Engineer: The target is the DUF2891 domain-containing protein from Capnocytophaga canis.

Target sequence: MKLFIITSYGNFKQQTYPNRTGVHPNSAFAIDWARTVSDKKFENQLIEKSKVFYLKDKNIPAYLEPNGSDFFSPSLETANLMRRILPKKEFTKWLNQFYDKRSLNNIKELPIISDLNDYQIVHLVGLSFSRAWCMKAIAKELPRNHRLKKEFDLSSKKLLNNALPLVFQGNYGGSHWLASFAVYALSEF

Starting minibinder: MTPNQNLAMLLVYLIGILGSGNFDSKEAIRQIRKVYSEVEKHELTEAEKKAVEILRFLIEELEK

Analyst: Every structure and outcome here comes from computational prediction rather than measurement.

Engineer: What does S20→R do in the binder's first helix?

Analyst: Computed binding goes down, so the start remains the baseline. Serine has no consistent target contact, and the arginine variant cannot be placed reliably, leaving the cause unclear.

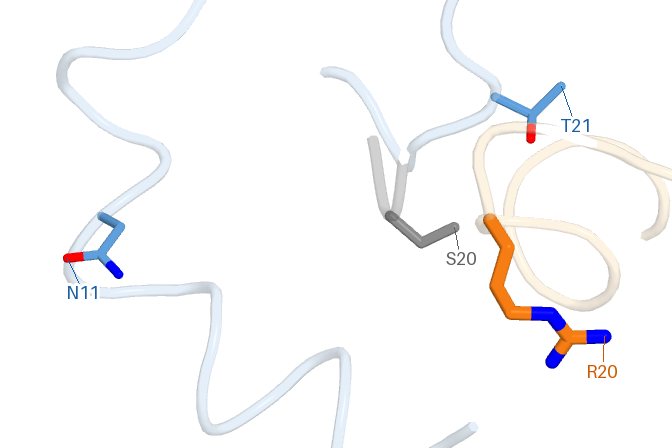
S20→R near target N11 and T21, with the old side chain gray, the new one orange and target residues blue. Only one of the repeated predictions is pictured each time, with dashes for its possible hydrogen bonds; the text follows the consensus of the predictions, so the two can differ.

Engineer: And N4→F, early in that helix?

Analyst: It comes out ahead in the prediction and becomes the baseline. Asparagine hydrogen-bonds to the backbone of target S187, whereas phenylalanine only grazes that residue. The binder shifts and its I15 reaches target W177, so the benefit may be indirect.

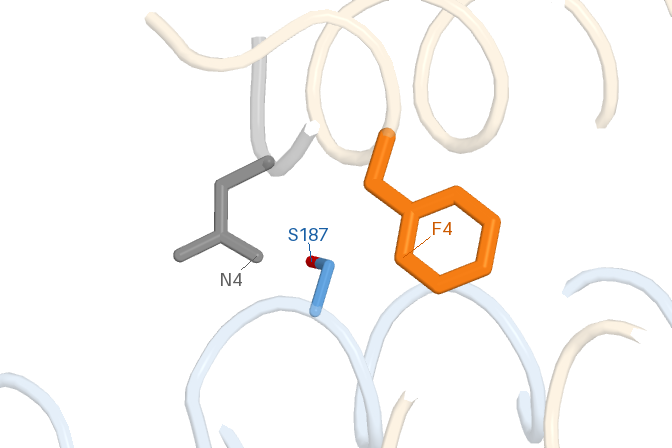
N4→F beside target S187.

Engineer: What about Q5→H with V12→I, both in helix 1?

Analyst: Predicted binding is improved, and both are kept. Histidine retains glutamine's contact with target S187 and adds Y184. Isoleucine keeps valine's contacts with target F29 and S180 and adds F181 and Y184. Its extra carbon plausibly suits this aromatic patch, though neither substitution is tested alone.

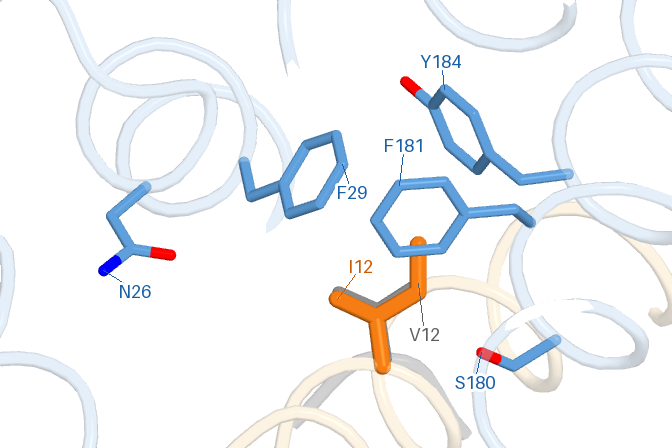
V12→I with target N26, F29, S180, F181 and Y184.

Engineer: How does binder F4→T fare?

Analyst: It is predicted to be severely damaging and is dropped. Phenylalanine only brushes target V183 and S187, yet the threonine variant has no dependable placement. Such light contacts don't explain the loss.

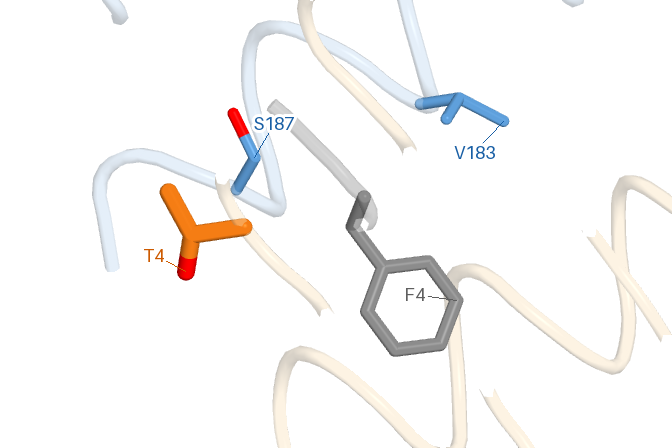
F4→T with target V183 and S187.

Engineer: In helix 3, what happens with A51→S?

Analyst: Computed binding goes up, and serine joins the baseline. The side chain stays small, but its contact moves from target L186 to V183, while binder L18 gains target F72. No hydrogen bond appears for the hydroxyl, so altered packing may be responsible.

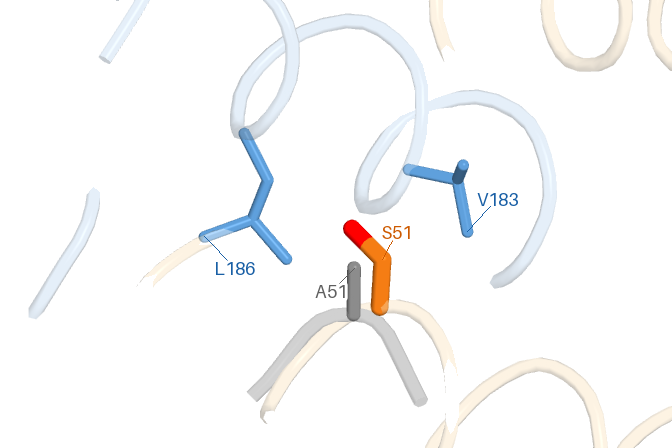
A51→S with target V183 and L186.

Engineer: And F23→Y, in the binder's loop?

Analyst: This variant comes out behind in the prediction, so phenylalanine stays. Its ring rests against target H176, while tyrosine finds no lasting partner. Binder H5 also loses a hydrogen bond to target D32, and either loss could contribute.

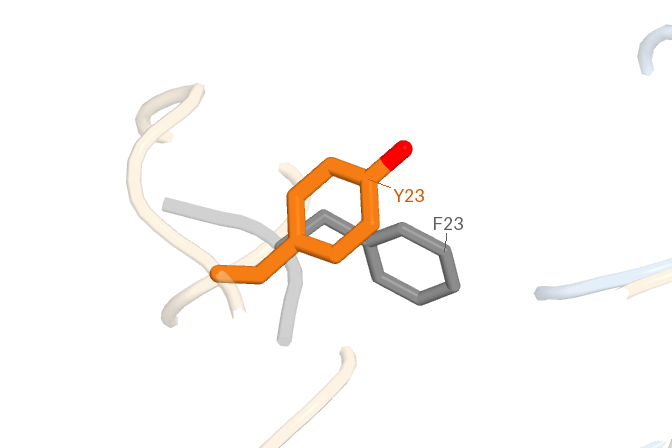
F23→Y, with the old binder overlaid on the new pose.

Engineer: What if F4→N restores the binder's original asparagine?

Analyst: Predicted binding is sharply reduced, and the baseline holds. The hydrogen bond to target S187's backbone returns, but the binder shifts and its H5 loses target D32 and Y184. The recovered bond apparently cannot offset the rearrangement.

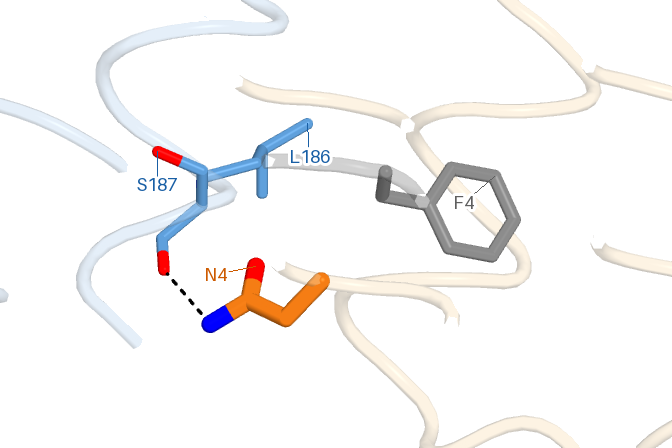
F4→N near target L186 and S187, with the old binder overlaid on the new pose.

Engineer: How about F4→M together with F23→V?

Analyst: The pair is expected to reduce affinity greatly, and neither is kept. Methionine sits against target S187, but valine lacks phenylalanine's contact with target H176, and binder I17 loses target W177 and F181. The two substitutions' effects can't be separated.

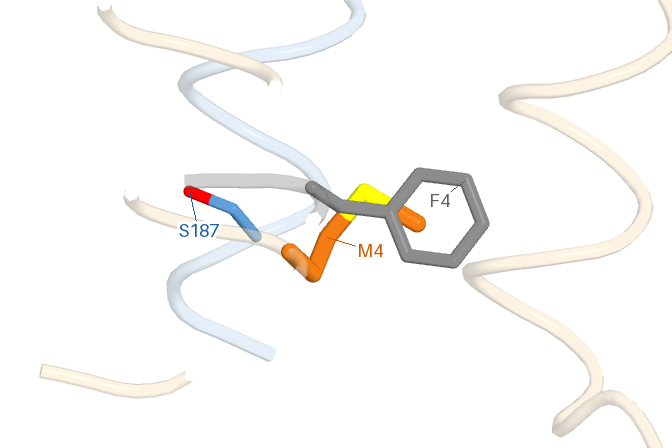
F4→M beside target S187.

Engineer: What does A8→E do in helix 1?

Analyst: Computed binding goes down steeply, so alanine stays. It lies against target V183 and Y184, whereas the glutamate variant has no reliable pose. A negative charge may be costly against that largely nonpolar surface.

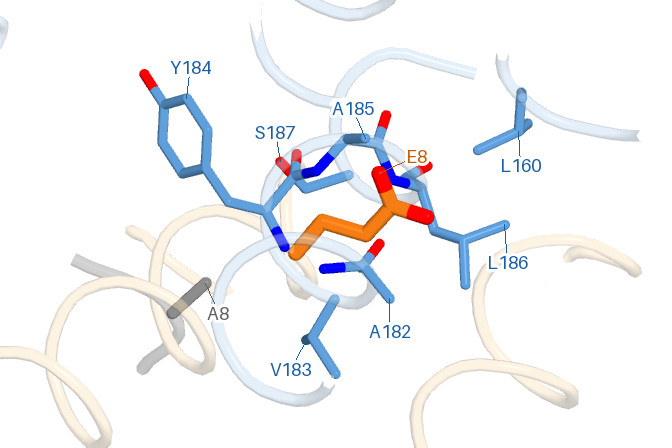
A8→E overlaid on the earlier design's pose, with target residues including V183, Y184 and S187.

Engineer: And L11→A, a turn further along?

Analyst: It is predicted to be advantageous and enters the baseline. Leucine only skims target S180, while alanine nestles against V183 and Y184. The binder shifts, bringing its I15 onto target F29, S180 and F181, although its H5 loses contacts. The smaller side chain probably lets the helix seat better.

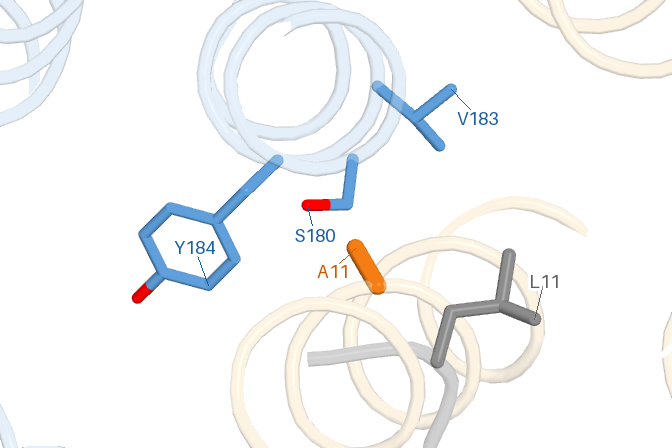
L11→A with target S180, V183 and Y184, the old binder overlaid on the new pose.

Engineer: What comes of combining F4→N, F23→Y, E53→V and F57→W?

Analyst: Together they are expected to enhance affinity, and all four carry forward. In the shifted baseline, binder F4, F23 and E53 have no persistent target contacts. Now N4 hydrogen-bonds to target S187's backbone, while Y23 and V53 lightly touch target H176 and F168, respectively. In helix 3, the larger tryptophan keeps target F168 and adds V167, S175 and A179. No single substitution earns the credit, but two that lowered predicted binding alone belong to this set, suggesting that context matters.

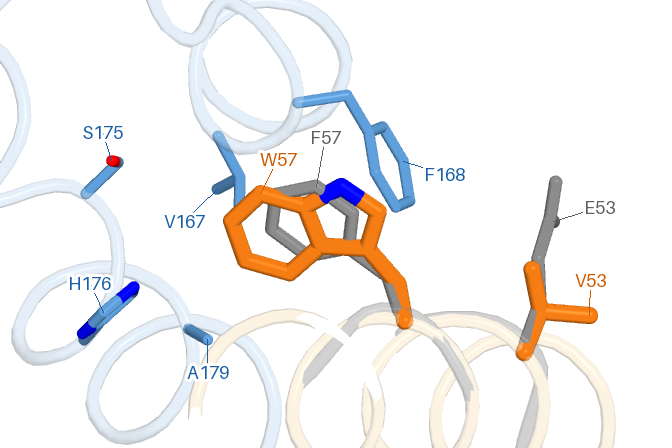
F57→W and E53→V with target V167, F168, S175, H176 and A179.

Engineer: What about N6→Q, A8→R, L18→F and Y36→I?

Analyst: Predicted binding is essentially unchanged, so the baseline stands. In helix 1, glutamine gains target M1, and phenylalanine adds target S180 to leucine's H176 and W177. Arginine keeps target Y184, hydrogen-bonds to S187 and forms a salt bridge with E188. Position 36, in helix 2, stays off the interface. The gains may be offset as binder I15 loses its backbone hydrogen bond to target W177.

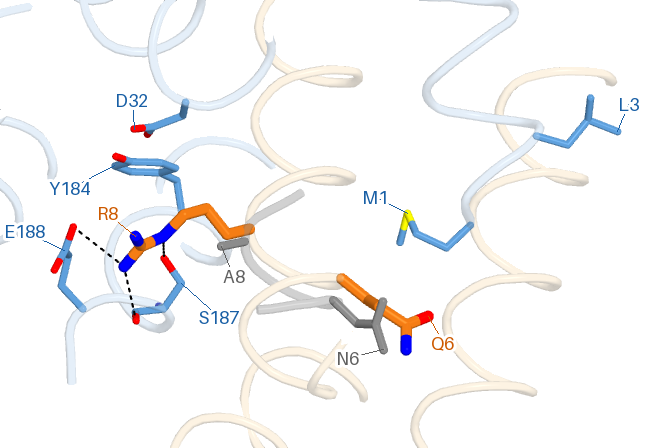
A8→R and N6→Q with target residues including M1, Y184, S187 and E188.

Engineer: How do A8→P, M9→R, I15→R and I54→V fare?

Analyst: They come out behind in the prediction and are discarded. Proline loses target Y184 and may distort helix 1. Binder M9 lies against target W33 and T36, while R9 merely grazes T36. R15 keeps target F29 and Y184 and gains W133, but loses S180, F181 and the W177 bond. In helix 3, V54 keeps isoleucine's contacts and adds target A182. Adding charge to a hydrophobic face may hurt, though no cause is isolated.

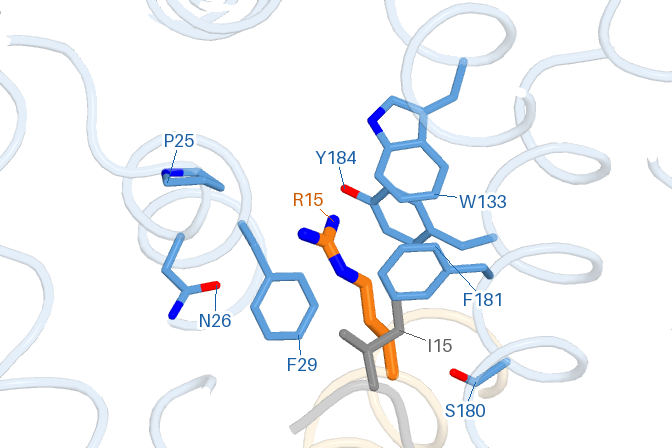
I15→R with target residues including F29, W133, S180, F181 and Y184.

Engineer: And W57→F alone?

Analyst: It is predicted to be tolerated, with no clear change, so tryptophan stays. Phenylalanine holds target V167 and F168 but gives up S175 and A179, suggesting that the smaller aromatic ring suffices.

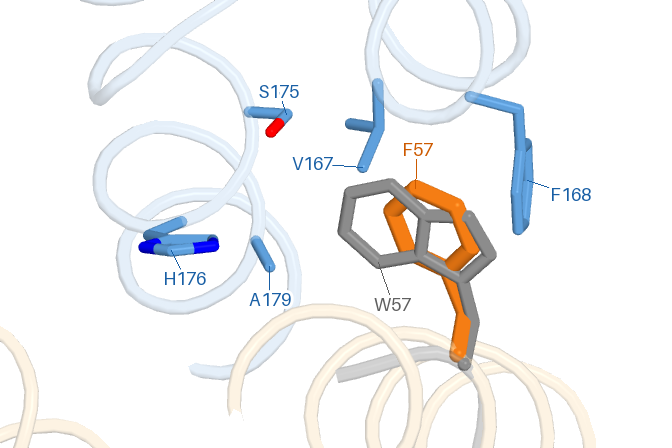
W57→F with target V167, F168, S175, H176 and A179.

Engineer: What does N6→S do in helix 1?

Analyst: Computed binding stays about level, and the baseline is retained. Asparagine has no regular partner and serine scarcely reaches target M1, as might be expected at the interface's edge.

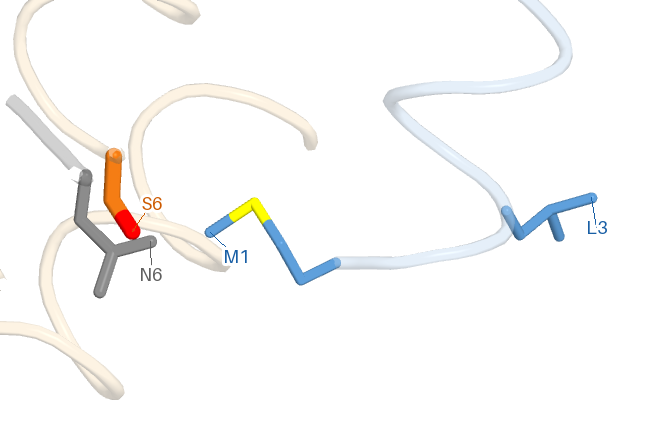
N6→S near target M1 and L3.

Engineer: And Q31→L, in helix 2?

Analyst: It comes out roughly even in the prediction and isn't adopted. Leucine meets target F4, where glutamine has no stable contact, but binder M9 loses target T36. The added hydrophobic contact brings no evident net benefit.

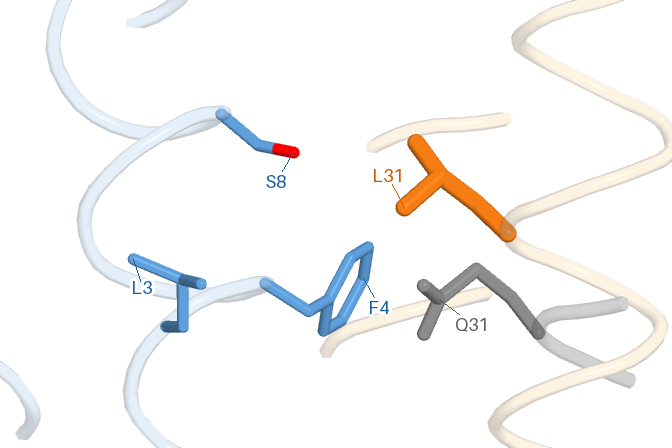
Q31→L with target L3, F4 and S8.

Engineer: Which design ranks highest overall?

Analyst: The baseline carrying Q5→H, L11→A, V12→I, F23→Y, A51→S, E53→V and F57→W. Its predicted binding is far better than the start's, and its interface is modelled with confidence.

Final sequence: MTPNHNLAMLAIYLIGILGSGNYDSKEAIRQIRKVYSEVEKHELTEAEKKSVVILRWLIEELEK

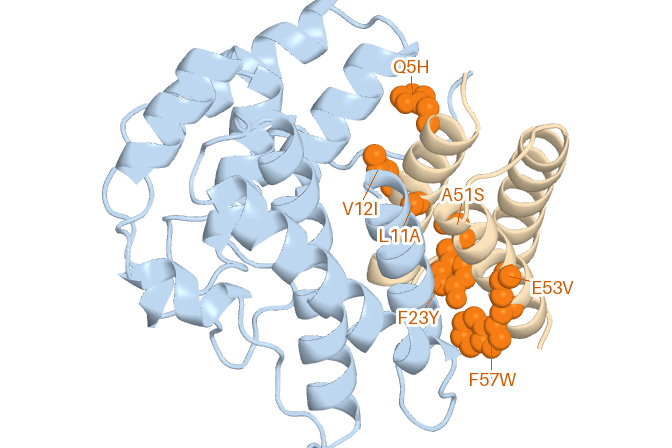
The final complex, with the target pale blue, the binder pale orange and side chains that differ from the start as orange spheres.

Engineer: What does this target want from a binder?

Analyst: The predictions favor a mostly hydrophobic face on helices 1 and 3. On helix 1, that means a small alanine at 11 against target V183 and Y184, isoleucines at 12 and 15 against target F29 and Y184, and methionine at 9 against target W33. Binder N4 and H5 add hydrogen bonds to target S187 and T36.

On helix 3, they favor serine at 51 beside target V183 and accept tryptophan or phenylalanine at 57 against target V167 and F168. Binder I54 and L58 supply aliphatic contacts around target A179.

They disfavor glutamate at binder position 8, arginine at 20, and the set combining proline at 8, arginines at 9 and 15, and valine at 54. Positions 4 and 23 need judging in context: phenylalanine is preferred at both before L11→A shifts the pose, yet the top design carries asparagine and tyrosine.